Client: The target is Coenzyme Q-binding protein COQ10 START domain-containing protein: MSAAKDSEPRKRQRIQQPGRPTPSFSDGGYFTVSSAPVKIAGSKQQIIQTLLRFEAYHTWNNFVPQVTDIEGLDRAADGGSNGGVRVGTKFTMHARLFASLPCLTKETAEEVTVINEDAGKVAWGPVTKTAERVHLVTEADYGTCNYESYITFQKTPTNVAVRWLLPLALQMRFDEWAADLKAAVEAQNW

The starting minibinder is: MAEEILERIEAFVKYLDRLTVKYRKAGYKESNPYFKEFLQFKEDYKKDMKKLRKIVEEEKKKQ

This is the structural model for those sequences.
Amino acid sequence: MSAAKDSEPRKRQRIQQPGRPTPSFSDGGYFTVSSAPVKIAGSKQQIIQTLLRFEAYHTWNNFVPQVTDIEGLDRAADGGSNGGVRVGTKFTMHARLFASLPCLTKETAEEVTVINEDAGKVAWGPVTKTAERVHLVTEADYGTCNYESYITFQKTPTNVAVRWLLPLALQMRFDEWAADLKAAVEAQNW
Amino acid sequence: MAEEILERIEAFVKYLDRLTVKYRKAGYKESNPYFKEFLQFKEDYKKDMKKLRKIVEEEKKKQ
């Protein structure tokens, strides 16, 4: 029994404590929720561009159907591939935490913390610095990339209170996000 | 089935109220921005649960 278990590949923990390091939280914070990785037929540039086109989220993203109050765009790059989004760009993310209850949305004021196209990394988090979400895009075979995301939460009264409920809901929404992103990027190549 | 779901939701409200007491005993004050955030989260959750109760009760009327 234990020998067979030891011979199997280890699966990534979707909910882990202590958490996974992020650019802003090198100590790993309190806990992390991760998406399942998916393969996307597209380039790193296409995937990152789609992630940063916040005004287009309503066309593809069921978890976050709306992003508003976008501020701090780089005006010199406004006509560029990401619409002028830069580190420090702020926005309000309207998240639908439960798919069956679309009237229950949560608005979170967010700030972009990392854009590194070469490394395939984009990150943002609440302006309160209580969490940070990281998107990772790595090249695979034949014009495809692996995409995953995770969020690390700092230890706060709210994050302690939701520790045992939020991760399950968020895990499902992150998997939904990954599937929606895949569909949106692959539709660009048709 | 609907009443079981509502009981679990209401139990979480009681848990949040117990945590409020625990945090105040630990020295958290409402001027602390993270405790203020927690208190706002608790109020938002209570509002959301009122909406959910209405949805569940309207589902019962259709049966």

Consultant: The structures and all changes in binding discussed here come from computation, not measurement.

Client: The first trial is F12K, in helix 1, where the binder's Phe12 rests against the target's Leu165. What happens?

Consultant: Predicted affinity falls sharply, and the model finds no reliable placement for the binder. Lysine probably puts a charge where the leucine needs a nonpolar partner. The starting sequence remains the working design.

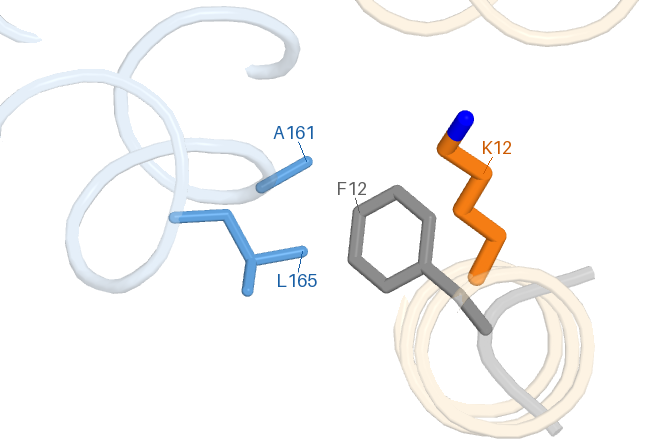
F12K laid onto the earlier pose, with the old side chain in gray, the new one in orange and the target's Ala161 and Leu165 in blue. Dashes in these pictures mark polar contacts in a single prediction; some don't hold up in repeat predictions, and the text doesn't count them.

Client: What about Y15F? Tyr15, in the same helix, touches the target's Ala161.

Consultant: It outperforms in silico and becomes the working design. The binder shifts, and Phe15 meets the target's Trp164 and Leu165. Binder residues Ile5, Phe12 and Leu16 gain contacts with Leu101, Leu166 and Leu165, respectively, while Phe38 leaves Ala161. Without its hydroxyl, the ring may settle more easily onto this hydrophobic surface.

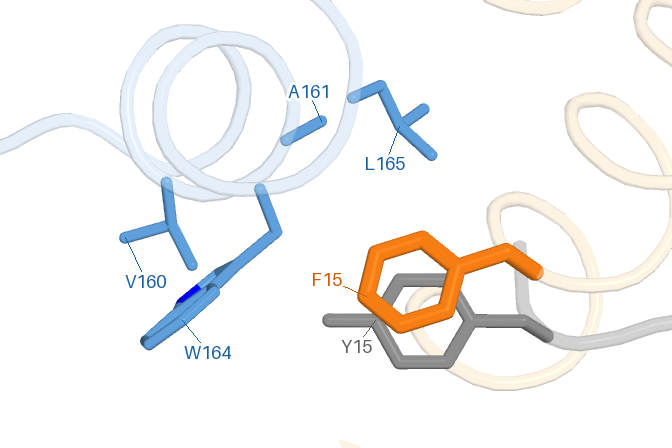
Y15F with the target's Val160, Ala161, Trp164 and Leu165.

Client: In helix 2, Tyr34 lies against the target's Thr130, Thr156 and Pro157. How does Y34E fare?

Consultant: It is a poorer predicted binder and is dropped. Glu34 keeps only Pro157. The binder's Phe41 gains Leu166, but Ile5, Phe12 and Tyr45 each lose a contact. A carboxylate may be costly to bury beside these uncharged residues.

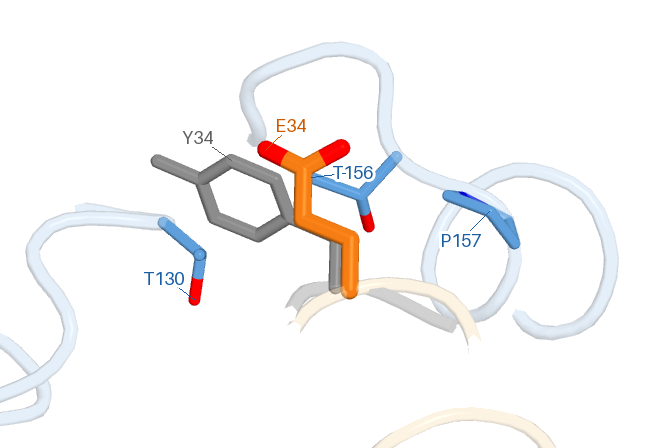
Y34E with the target's Thr130, Thr156 and Pro157.

Client: Next is L16M, in helix 1. Leu16 currently touches the target's Leu165.

Consultant: Predicted affinity rises, so Met16 joins Phe15 in the working design. It contacts the target's Ala161 instead. Methionine is still hydrophobic, but its flexible, unbranched chain may fit this part of the target helix better.

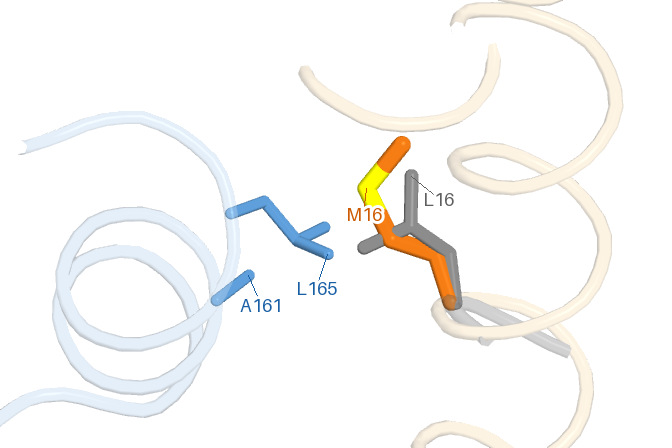
L16M with the target's Ala161 and Leu165.

Client: Tyr28, in the binder's loop, leans on the target's Pro157. What does Y28W do?

Consultant: The prediction is about the same, and tyrosine stays. Trp28 touches the same proline. Either ring can presumably cover it, leaving little for the larger one to add.

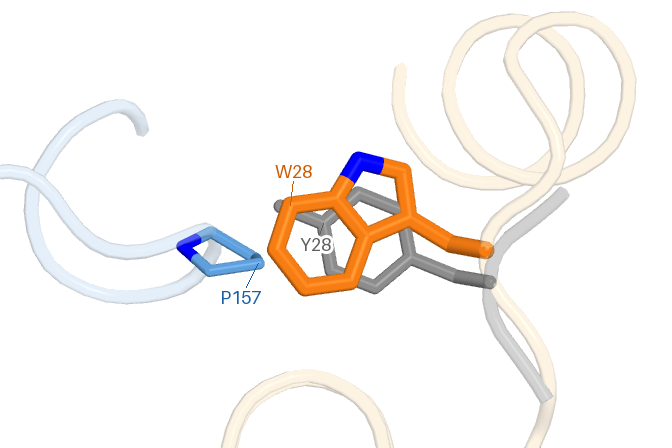
Y28W with the target's Pro157.

Client: And F12R, now that Phe12 contacts both Leu165 and Leu166 on the target?

Consultant: The variant is far less likely to bind, by the model, and is discarded. No dependable bound arrangement emerges. As with lysine, the likely problem is replacing a hydrophobic ring with a charge against leucine.

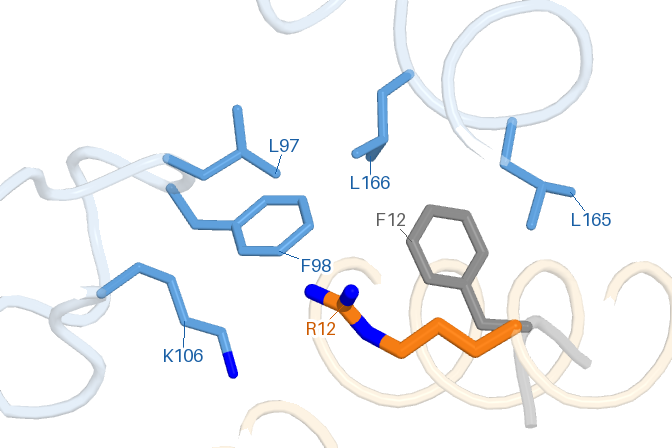
F12R laid onto the earlier pose, with the target's Leu97, Phe98, Lys106, Leu165 and Leu166.

Client: At the start of helix 1, Ala2 only grazes the target's Leu101. What comes of A2K?

Consultant: Predicted affinity holds steady, so the mutation is not kept. Lys2 makes fuller contact with Leu101, perhaps through its carbon chain, but that contact at the edge seems to matter little.

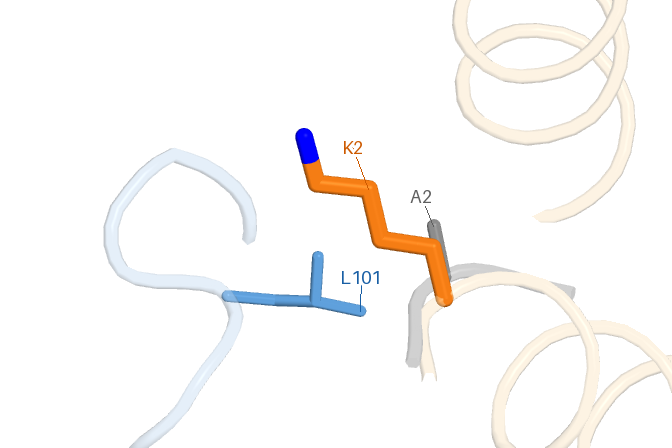
A2K with the target's Leu101.

Client: What about S31G? Ser31 is in the binder's loop and has no lasting contact with the target.

Consultant: It performs comparably in silico, and serine stays. Gly31 makes no lasting contact either, and the loop apparently tolerates the added flexibility.

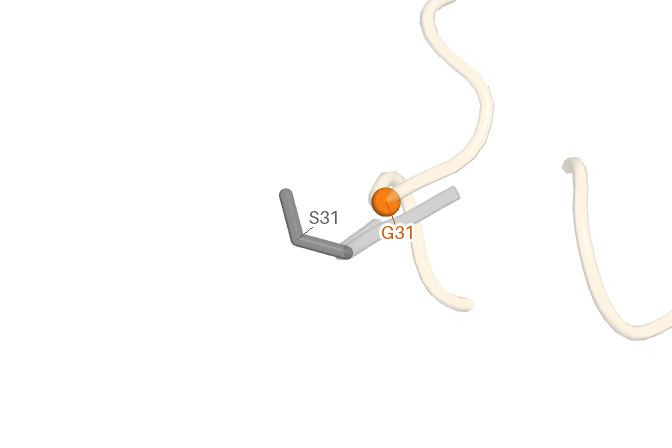
S31G, with no target residue near enough to draw.

Client: Phe38, in helix 2, sits against the target's Pro157 and Thr158, with a backbone hydrogen bond to Thr158. How does F38I compare?

Consultant: It is expected to reduce affinity greatly and is set aside. Ile38 retains Pro157 but loses Thr158, including the hydrogen bond. Helix 1 changes partners too: Phe12 and Phe15 gain the target's Ala161, while Phe15 loses Trp164 and Leu165 and Met16 loses Ala161. Isoleucine is hydrophobic, but its shorter, branched shape probably cannot replace the flat ring.

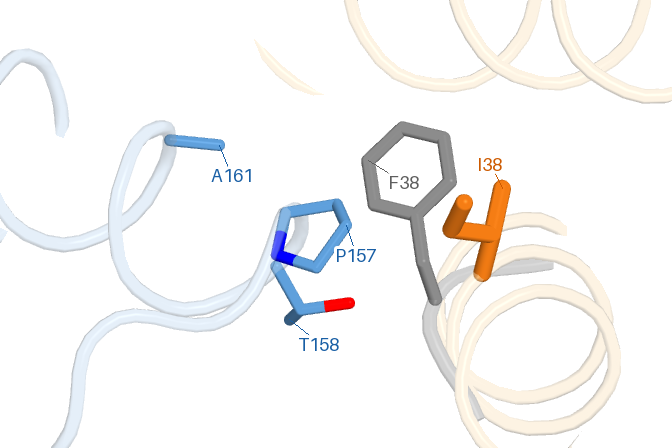
F38I with the target's Pro157, Thr158 and Ala161.

Client: Farther along helix 2, Leu52 contacts the target's Leu101. What follows from L52A?

Consultant: There is no clear change in predicted affinity, and leucine is retained. Ala52 just brushes Leu101 and Leu104. The binder's Ile55 picks up Leu101, while Phe12 gains Phe98 and Ile5 gains Asp6, which may offset the loss.

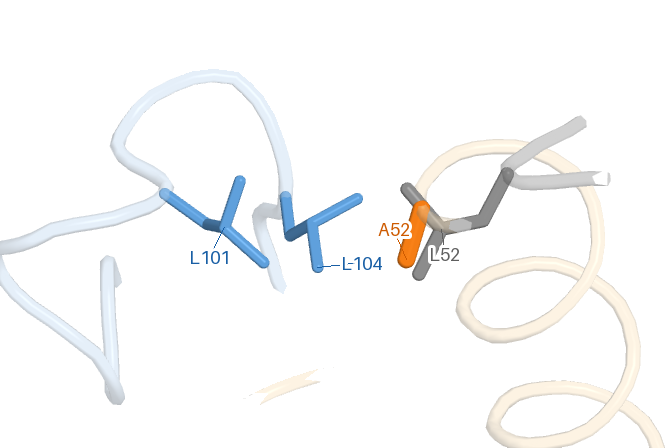
L52A with the target's Leu101 and Leu104.

Client: The next trial is Y34G, removing the side chain that touches the target's Thr130, Thr156 and Pro157.

Consultant: It comes out about level in silico, so Tyr34 stays. Gly34 makes only faint contact with Pro157 and Thr158. The ring thus seems dispensable, which suggests that glutamate's penalty comes from what it introduces, probably its charge.

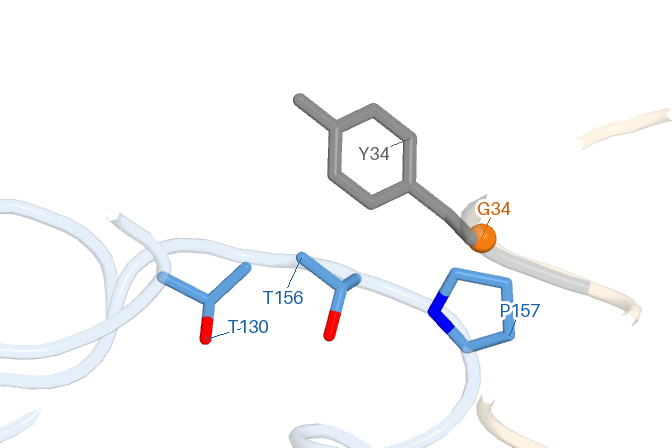
Y34G with the target's Thr130, Thr156 and Pro157.

Client: What about F38Y, adding a hydroxyl to the ring beside the target's Pro157 and Thr158?

Consultant: It underperforms in silico, though less severely than isoleucine, and is not adopted. Tyr38 preserves both contacts and the backbone hydrogen bond. Elsewhere, the binder's Phe41 and Tyr45 gain contacts along the target helix, but Ile5 and Ile9 lose Phe98, and Ile5 loses Leu101. The hydroxyl may nudge the binder off that loop, although the local contacts do not explain the decline.

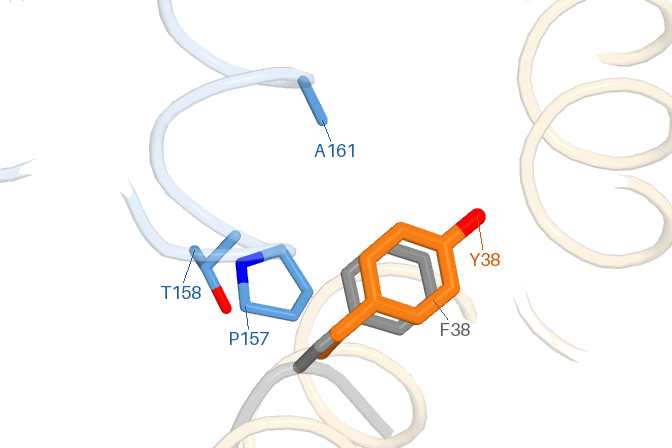
F38Y with the target's Pro157, Thr158 and Ala161.

Client: Met49, in helix 2, has no consistent partner on the target. How does M49R do?

Consultant: By the model, it is about as likely to bind, and methionine remains. Arg49 finds no consistent partner either, so its charge probably stays clear of the interface.

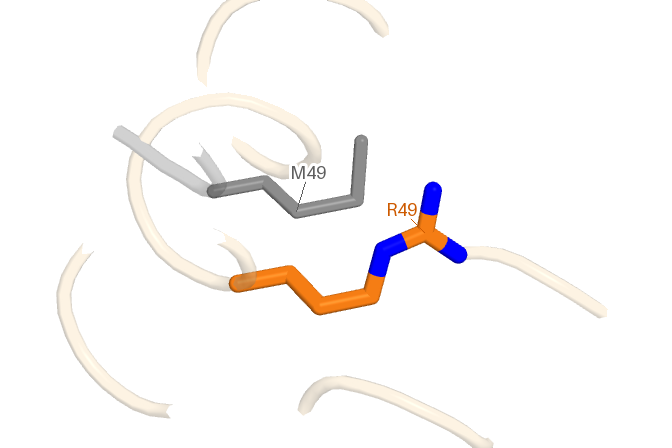
M49R, with no target residue near enough to draw.

Client: In helix 1, Arg8 lightly touches the target's Phe98. What does R8F do?

Consultant: Predicted affinity falls steeply, so arginine stays. Yet Phe8 contacts the target's Phe98, Leu165 and Leu166, and the binder's Phe12 gains Ala161. These contacts do not account for the drop. The new ring might compete with Phe12 for the same leucines.

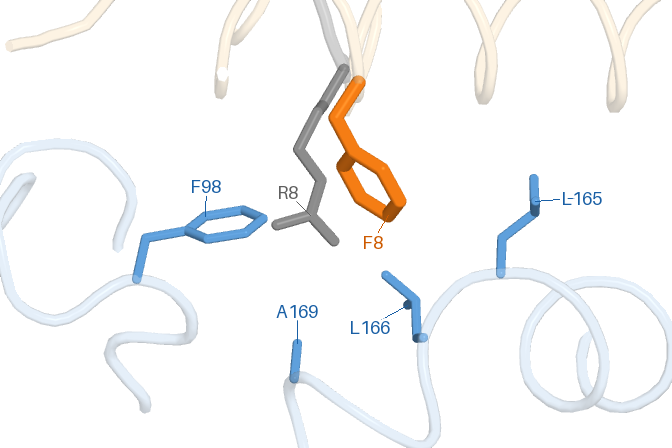
R8F with the target's Phe98, Leu165, Leu166 and Ala169.

Client: And E37L? Glu37, in helix 2, skims the target's Thr128, Thr130 and Thr158.

Consultant: It is a similar predicted binder and is not carried forward. Leu37 settles against Thr128, and the binder's Arg8 gains a hydrogen bond to the backbone of the target's Asp6. This polar edge seems to offer leucine little advantage.

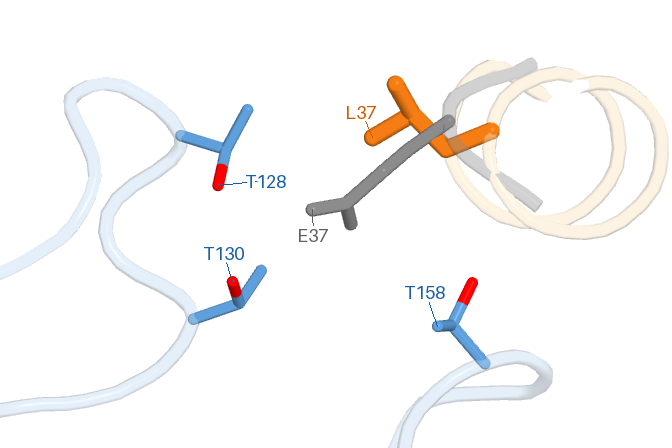
E37L with the target's Thr128, Thr130 and Thr158.

Client: Which design is best overall?

Consultant: The working design with Y15F and L16M. It is a far better predicted binder than the start, and its interface is modelled with confidence. Its sequence is: MAEEILERIEAFVKFMDRLTVKYRKAGYKESNPYFKEFLQFKEDYKKDMKKLRKIVEEEKKKQ

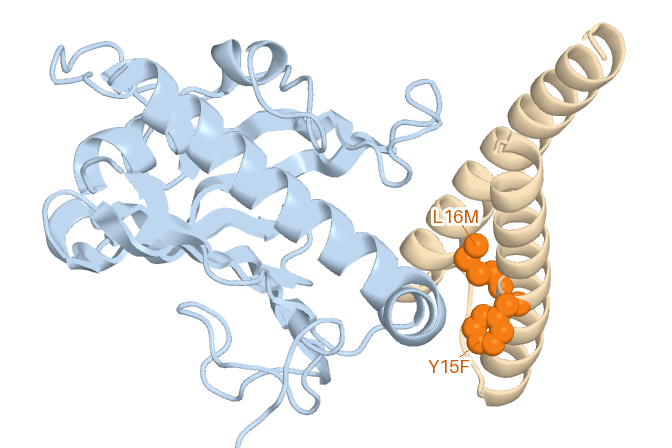
The final complex, with the target in pale blue, the binder in pale orange and the side chains changed from the start as orange spheres.

Client: What does this target want from a binder?

Consultant: The predictions favor a fitted hydrophobic face against the target's helix: Phe12 on Leu165 and Leu166, Phe15 on Trp164 and Leu165, and Met16 with Leu19 on Ala161. They also favor Phe38 against Pro157 and Thr158, where neither isoleucine nor tyrosine matches it.

Around that core, the binder's Ile5 and Ile9 cover the target's Phe98, Tyr23 hydrogen bonds to the backbone of Pro157, Phe41 touches Thr158, and Asp48 forms a salt bridge with Lys106. None of those binder positions is varied, so their individual worth is unknown. Binder positions 2, 28, 31, 37, 49 and 52 tolerate the substitutions tried, and 34 accepts glycine.

The predictions disfavor positive charge at binder position 12, glutamate at 34 and phenylalanine at 8. They favor the right shape at the core, and added contacts alone do not reliably raise predicted affinity.